An antibody Fv against a Mesorhizobium DUF3606 protein

A phenylalanine projects from a helix of the target, a DUF3606 domain-containing protein from an unclassified Mesorhizobium, into a site that also holds glutamates and arginines. The binder is an antibody Fv, numbered sequentially along each chain. Every structure and outcome here is computed, and none is measured.

Target sequence: MQLPSTSLGYPYDVEAFGEKHGISREAAEVILHTNGPSRQKCDSAARSFVDFRNLREATVKPPAPSIK

Starting design: VH: EVQLVQSGAEVKKPGSSVKVSCKASGGTFILDRISWVRQAPGQGLEWMGGIILFFDKTNYAQKFQGRVTITADESTSTAYMELSSLRSEDTAVYYCARRDLFLPDISPSWGQGTLVTVSS VL: NFMLTQPHSVSESPGKTVTISCTRSSGSIGYFNVYWYQQRPGSAPTTVIYRNNKRPSGVPDRFSGSIDSSSNSASLTISGLKTEDEADYYCQSYDSGRTYYVFGGGTKLTVL

A model of the two together, with the target as the first chain:
Amino acid sequence: MQLPSTSLGYPYDVEAFGEKHGISREAAEVILHTNGPSRQKCDSAARSFVDFRNLREATVKPPAPSIK
Amino acid sequence: EVQLVQSGAEVKKPGSSVKVSCKASGGTFILDRISWVRQAPGQGLEWMGGIILFFDKTNYAQKFQGRVTITADESTSTAYMELSSLRSEDTAVYYCARRDLFLPDISPSWGQGTLVTVSS
Amino acid sequence: NFMLTQPHSVSESPGKTVTISCTRSSGSIGYFNVYWYQQRPGSAPTTVIYRNNKRPSGVPDRFSGSIDSSSNSASLTISGLKTEDEADYYCQSYDSGRTYYVFGGGTKLTVL
């Protein structure tokens, strides 16, 4: 692992956590830092974020006409 | 595109407090990180703190710990920064900046700035 | 905690190329992303580079960003300089947990 020592105490490797949940490294580190040291809390937070993001993206508005 | 509109300029006396607002439009507020940055006259940009709305988590620069409070109201898509025990050296332009920390391919946006003048 | 060090000022002629450096004092610059902001006099900052080397919509391709891991530095390069590029430029990065942001001291670019 090539993470800086400043990641000590995270329950997952940041890159691995991001890959596991399909989120960016930046989002993964925010979630791990905010919700650690519990693996369960971190996984739950990541699932909640992904669920909310998917719901937002599934919210469909009719397309506005292009204005040029 | 997210637009950030801040409250108007304020003139304050030493020892008082100021609360600056930052209203976001055109995005999904709860997924944002809102940061507050100040700039004293002739000086550079100085990060004061920020809030990660999804987790209701605030972080403050050590210099401002104990004097700054950052909050947000999701129903109005508005973030607030309150700075207490004001001194003349707190005279600055205060900016809010928005970044979607969960979608890092979105560039940061900046508010127009709020001048706070602290004078007797 | 870390610092980002920028030259205080740089100057160059229209049409030429300028590079502004941003050196990180501790922690790997390659692990943490770098952002660049342009601030024209009397205006709020605007983002010209995010995530090391990406340009927001509307930023000309003559603006580019790069990382040099061996010197632990980032660079903003502006080619084909125009007089409207005259501004202050700030780099920015963050620390562990991506909870603390640090700005460089800023660089005044003068276009002669």
């Amino acid at each position: 692992m090539q993470l800086p020592s400043t990641s000590l105490g995270y329950p997952y490797d940041v890159e691995a956590f991001g890959e596991k949940h399909g989120i960016s490294r930046e989002a993964a580190e925010v979630i791990l830092h905010t919700n650690g040291p519990s693996r369960q809390k971190c996984d739950s937070a990541a699932r909640s974020f992904v669920d909310f993001r998917n719901l937002r993206e599934a919210t469909v508005k009719p397309p506005a006409p292009s204005i040029k | 595109e997210v637009q950030l509109v801040q409250s108007g300029a304020e003139v304050k006396k030493p020892g008082s407090s100021v609360k600056v607002s930052c209203k976001a439009s055109g995005g999904t507020f709860i997924l944002d990180r809102i940061s507050w940055v100040r700039q004293a006259p002739g000086q550079g940009l100085e990060w004061m703190g920020g809030i990660i709305l999804f987790f209701d988590k605030t972080n403050y620069a050590q210099k401002f710990q104990g004097r700054v409070t950052i909050t947000a109201d999701e129903s109005t898509s508005t973030a607030y920064m309150e700075l207490s025990s004001l001194r003349s050296e707190d005279t600055a332009v205060y900016y809010c900046a928005r970044r979607d920390l969960f979608l890092p391919d979105i560039s940061p946006s900046w508010g127009q700035g709020t001048l706070v003048t602290v004078s007797s | 905690n870390f610092m980002l060090t920028q030259p205080h000022s740089v100057s160059e002629s229209p049409g030429k190329t300028v590079t502004i450096s941003c050196t990180r004092s501790s922690g790997s610059i390659g692990y943490f992303n770098v952002y660049w902001y342009q601030q024209r006099p009397g205006s709020a900052p605007t983002t010209v580079i995010y995530r090391n080397n990406k340009r927001p919509s509307g930023v000309p391709d003559r603006f580019s960003g790069s990382i040099d891991s061996s010197s632990n530095s980032a660079s903003l390069t502006i080619s084909g300089l125009k007089t409207e590029d005259e501004a202050d430029y700030y780099c920015q990065s963050y620390d562990s947990g991506r909870t603390y942001y640090v700005f460089g001291g800023g660089t005044k670019l003068t276009v002669l």

Each variant is made from, and compared with, the best design so far, called the working design.

Computationally, the binder carrying heavy-chain F102K binds more favorably than the starting design, and the substitution is kept. In CDR-H3, the phenylalanine lies against target Phe49, whereas the lysine lies along target Arg53. The pose shifts, and heavy-chain Arg33 gains a salt bridge to target Glu26. Since lysine and arginine share a charge, the benefit may come from this rearrangement more than from their pairing.

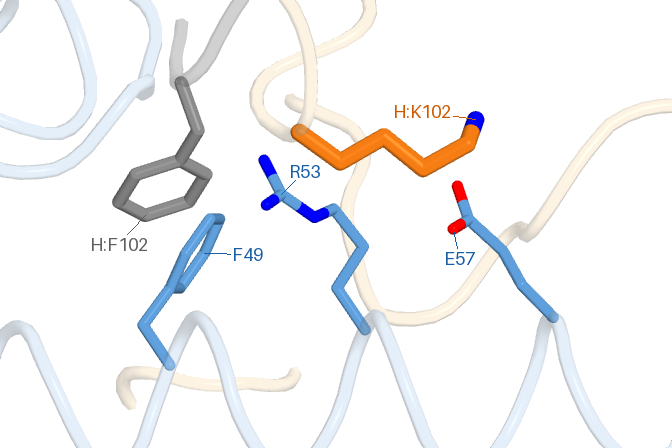
Heavy-chain F102K, with the old side chain (gray) overlaid on the new pose, the new side chain in orange and target Phe49, Arg53 and Glu57 in blue. These views use one predicted model apiece and draw its polar contacts as dashes; only those that persist from model to model count as bonds in the text.

With heavy-chain F55Y present, the binder's hold is predicted to loosen greatly. The CDR-H2 phenylalanine nestles against target Val30, Ile31 and Phe49, while the tyrosine variant cannot be placed reliably. Burying a hydroxyl on this nonpolar patch is a plausible cost.

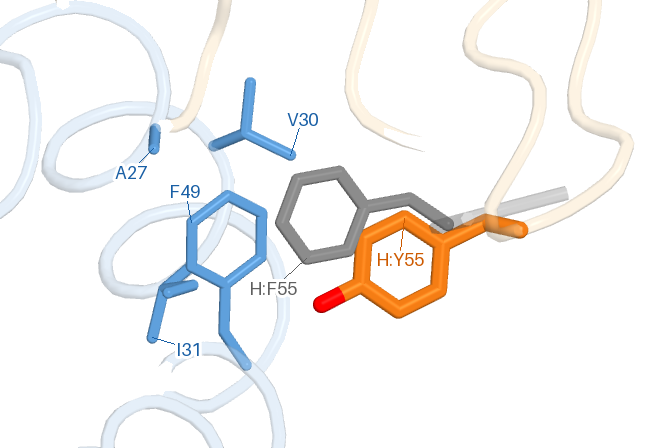
Heavy-chain F55Y, overlaid on the earlier pose, with target Ala27, Val30, Ile31 and Phe49.

For the heavy-chain T28I variant, the modelled interface binds better, and this becomes the working design. The CDR-H1 threonine only grazes target Arg56, but isoleucine rests against it, probably suiting the arginine's hydrocarbon stem. Elsewhere, a hydrogen bond forms between the backbones of heavy-chain Leu101 and target Ser24.

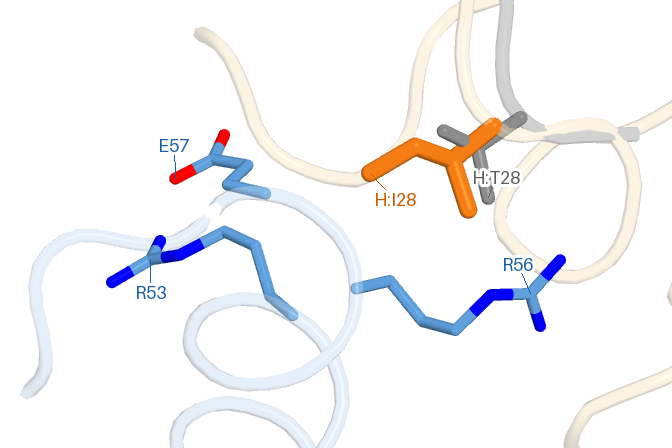
Heavy-chain T28I with target Arg53, Arg56 and Glu57.

Light-chain Y31W sharply weakens predicted binding. The CDR-L1 tyrosine sits against Leu3, Ser7 and Leu8 near the target's amino terminus, whereas tryptophan merely skims target Gln2, Pro4, Ser7 and Arg25. The larger ring apparently cannot settle against this loop.

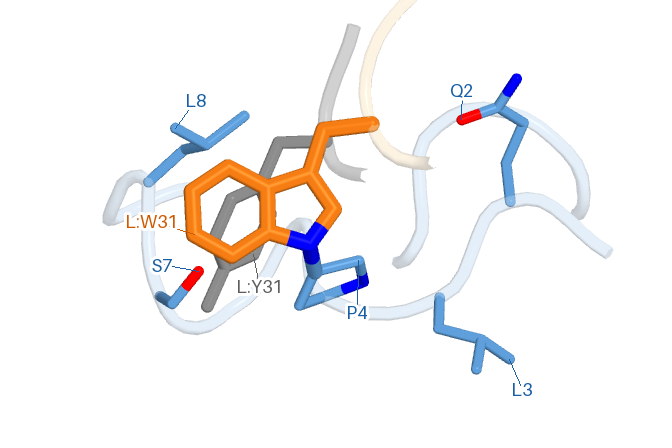
Light-chain Y31W with target Gln2, Leu3, Pro4, Ser7 and Leu8.

The computed effect of light-chain S96H is a reduction in binding. The CDR-L3 serine lightly brushes target Tyr10, Glu29 and His33. Histidine reaches target Leu8, but the backbone bond between heavy-chain Leu101 and target Ser24 disappears, suggesting that the new contact disturbs the wider fit.

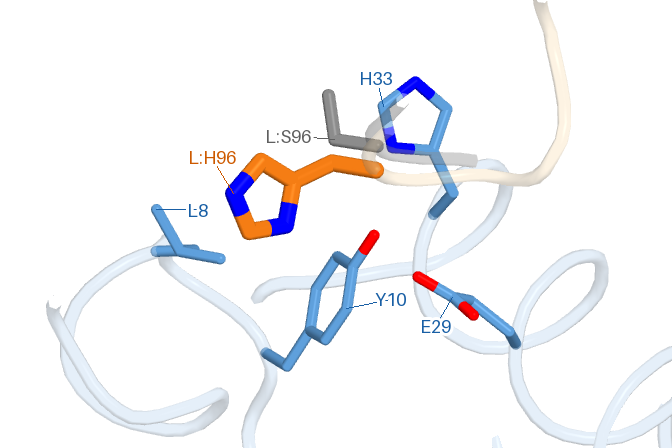
Light-chain S96H with target Leu8, Tyr10, Glu29 and His33.

Computationally, the binder carrying heavy-chain F55I binds far less favorably than the working design. With the ring that covers target Val30, Ile31 and Phe49 removed, no dependable pose emerges. Isoleucine is nonpolar and tyrosine aromatic, yet neither serves, so the patch seems to need a flat ring without a polar tip.

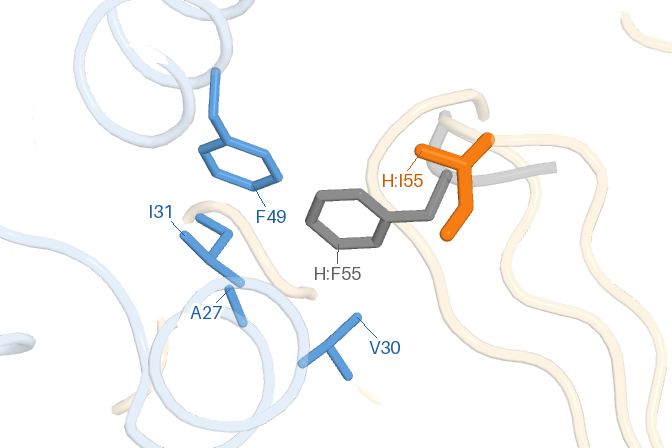
Heavy-chain F55I, overlaid on the earlier pose, with target Ala27, Val30, Ile31 and Phe49.

When heavy-chain R33E is present, the hold on the target is expected to slacken severely. The CDR-H1 arginine forms a salt bridge with target Glu26, while glutamate finds no lasting contact. Reversing the charge presumably turns attraction into repulsion.

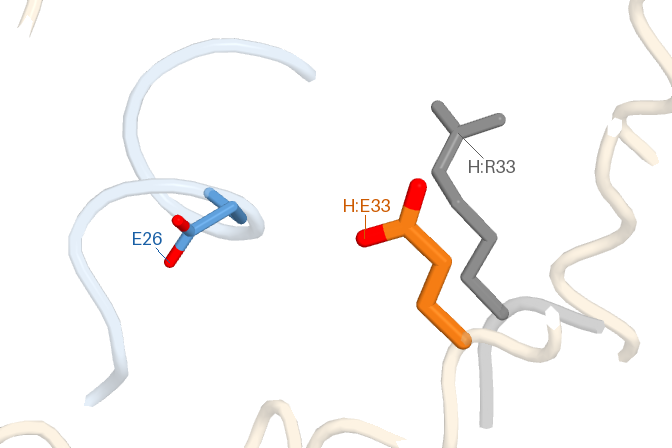
Heavy-chain R33E with target Glu26.

For the heavy-chain R99E variant, the interface is predicted to bind worse. This CDR-H3 arginine only just reaches target Glu26, and glutamate makes no stable contact. Heavy-chain Arg33 also loses its salt bridge to that target residue, so the added negative charge may upset a neighboring pair.

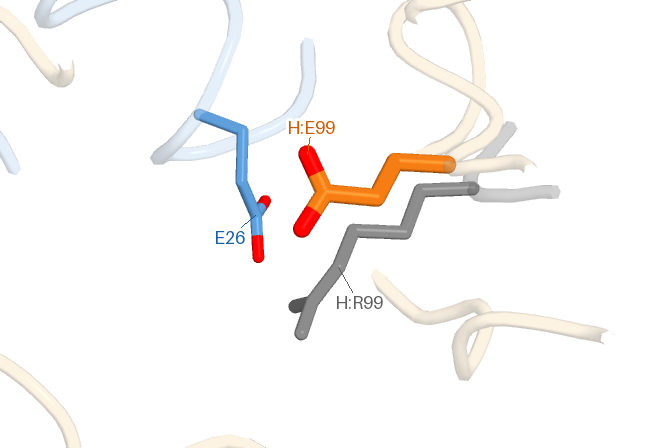
Heavy-chain R99E with target Glu26.

Light-chain D95R greatly weakens modelled binding. The CDR-L3 aspartate has marginal contact with target Glu29, and arginine gains no steady partner despite its complementary charge. Heavy-chain contacts with target Val30 and Ser24 are lost, but the local contacts do not explain so large a penalty.

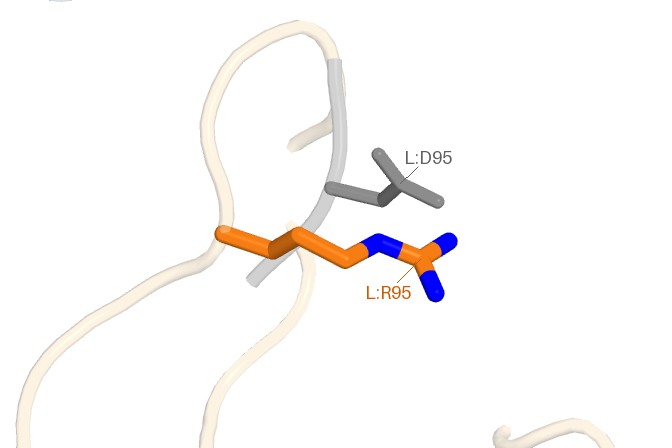
Light-chain D95R, with no target residue near enough to show.

Judged against the working design, the predicted effect of light-chain Y94R is a large reduction in binding. The CDR-L3 tyrosine scarcely meets target Glu29. Arginine forms a salt bridge with it but also approaches target Arg25. Repulsion there, or loss of the ring, may outweigh the new bridge.

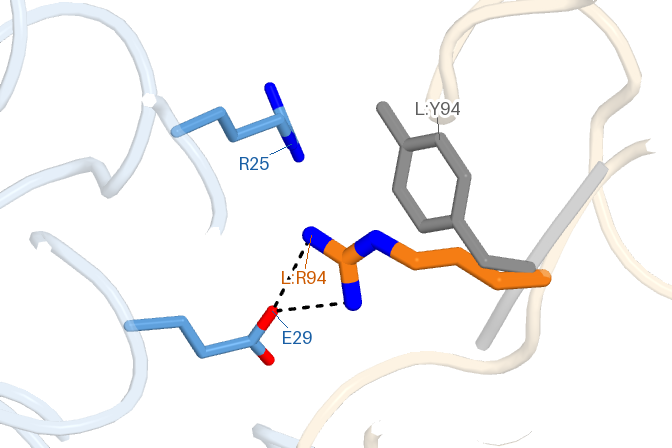
Light-chain Y94R, the old binder overlaid on the new pose, with target Arg25 and Glu29.

In the calculations, the binder carrying heavy-chain K102L compares very unfavorably with the working design. Leucine keeps the lysine's contact with target Arg53 and adds target Phe49, but the pose shifts and heavy-chain Arg33 loses its salt bridge to target Glu26. Like the original phenylalanine, leucine may draw the loop toward the target's ring at the expense of contacts elsewhere.

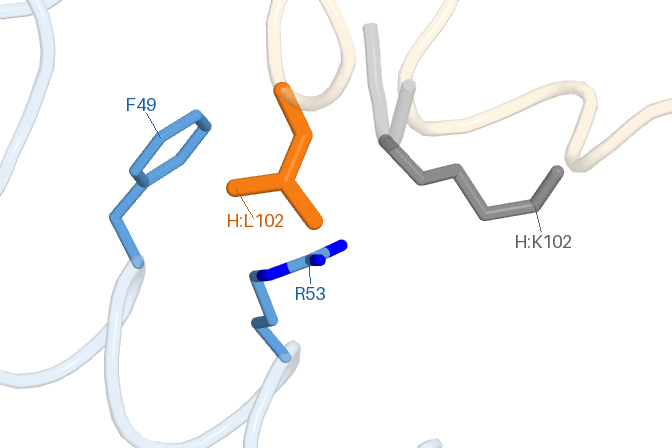
Heavy-chain K102L, the old binder overlaid on the new pose, with target Phe49 and Arg53.

With heavy-chain P104N in place, the computed hold loosens markedly. The CDR-H3 proline grazes target Ser24, and asparagine does little more at target Ser24 and Arg25. Contacts with target Val30 and Leu8 vanish elsewhere, so proline may matter chiefly by restraining the loop's shape.

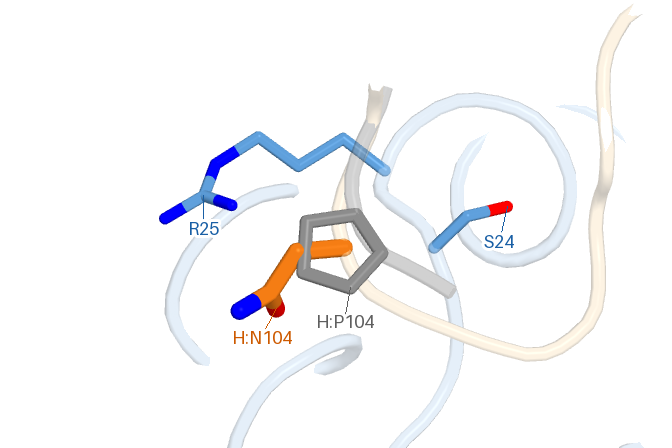
Heavy-chain P104N with target Ser24 and Arg25.

For the light-chain S28V variant, the modelled interface binds about as well as before, and the serine stays. Both side chains make only glancing contact with target Leu3, consistent with a peripheral position in CDR-L1.

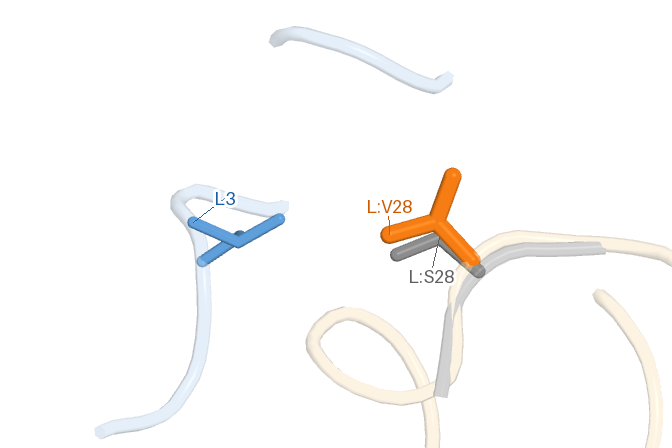
Light-chain S28V with target Leu3.

Heavy-chain L103Y strengthens predicted binding and joins the working design. The CDR-H3 leucine hardly reaches target Ser24, whereas tyrosine lies against target Arg53 and Glu57 and hydrogen-bonds to the glutamate. Heavy-chain Ile28 gains contact with that glutamate too. Tyrosine probably suits this charged helix face because its ring can cover side-chain stems while its hydroxyl finds a polar partner.

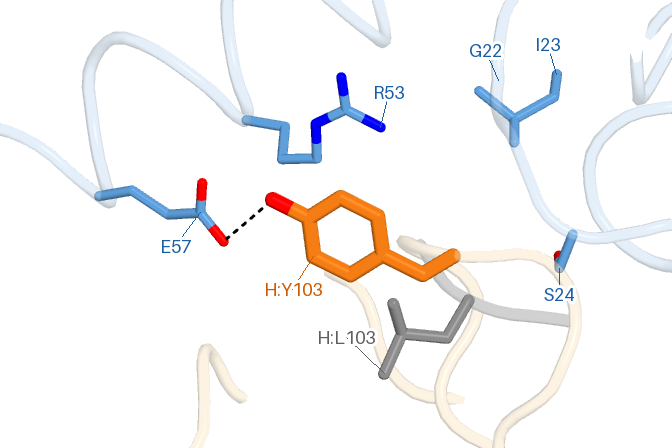
Heavy-chain L103Y with target Gly22, Ile23, Ser24, Arg53 and Glu57.

The computed effect of heavy-chain K102L, now beside the new tyrosine, is again a large reduction in binding. Leucine touches target Phe49, Val50 and Arg53 but lacks the backbone hydrogen bond to Arg53 seen with lysine. Heavy-chain Arg33 also stops resting against target Glu26, and light-chain Arg51 loses a salt bridge to target Glu15. The extra nonpolar contact again appears to cost more than it returns.

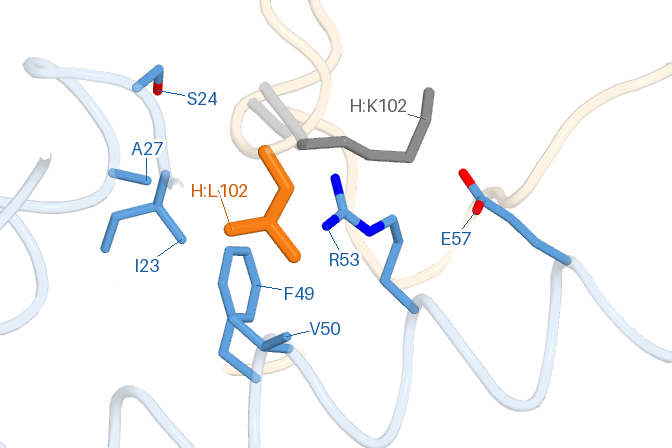
Heavy-chain K102L with target residues including Phe49, Val50, Arg53 and Glu57.

The best design overall carries heavy-chain T28I+F102K+L103Y. It is predicted to bind far better than the starting design, and its interface is modelled with confidence.

Final design: VH: EVQLVQSGAEVKKPGSSVKVSCKASGGIFILDRISWVRQAPGQGLEWMGGIILFFDKTNYAQKFQGRVTITADESTSTAYMELSSLRSEDTAVYYCARRDLKYPDISPSWGQGTLVTVSS VL: NFMLTQPHSVSESPGKTVTISCTRSSGSIGYFNVYWYQQRPGSAPTTVIYRNNKRPSGVPDRFSGSIDSSSNSASLTISGLKTEDEADYYCQSYDSGRTYYVFGGGTKLTVL

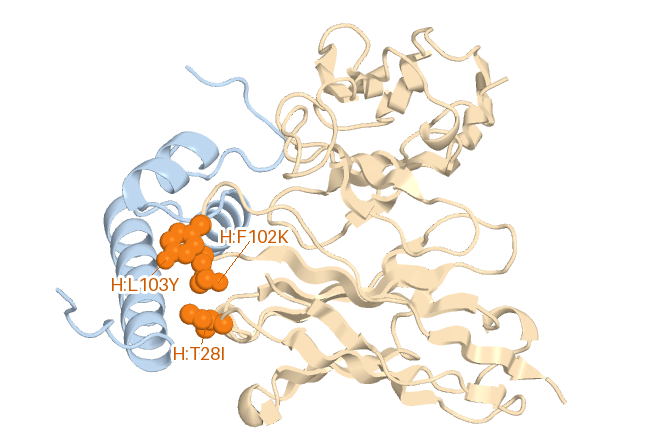
The final complex, with the target pale blue, the binder pale orange and heavy-chain T28I+F102K+L103Y as orange spheres.

The predictions favor a nonpolar center, with heavy-chain Ile30, Leu31, Phe54 and Phe55 covering the target patch around Val30, Ile31, Phe49 and Phe52. Along target Arg53, Arg56 and Glu57, they favor side chains that lie against these long residues: isoleucine at heavy-chain 28, lysine at 102 and a hydrogen-bonding tyrosine at 103. Target Glu26 and Glu29 take positive partners in heavy-chain Arg33 and light-chain Arg98. Light-chain Tyr31 suits the target's amino-terminal loop, and heavy-chain Pro104 is best retained.

The predictions disfavor tyrosine or isoleucine at heavy-chain 55, acids at heavy-chain 33 and 99, and phenylalanine or leucine at heavy-chain 102. They also count against tryptophan at light-chain 31, histidine at light-chain 96 and arginine at light-chain 94 or 95. On this target, an added contact is expected to help mainly when the existing fit survives it.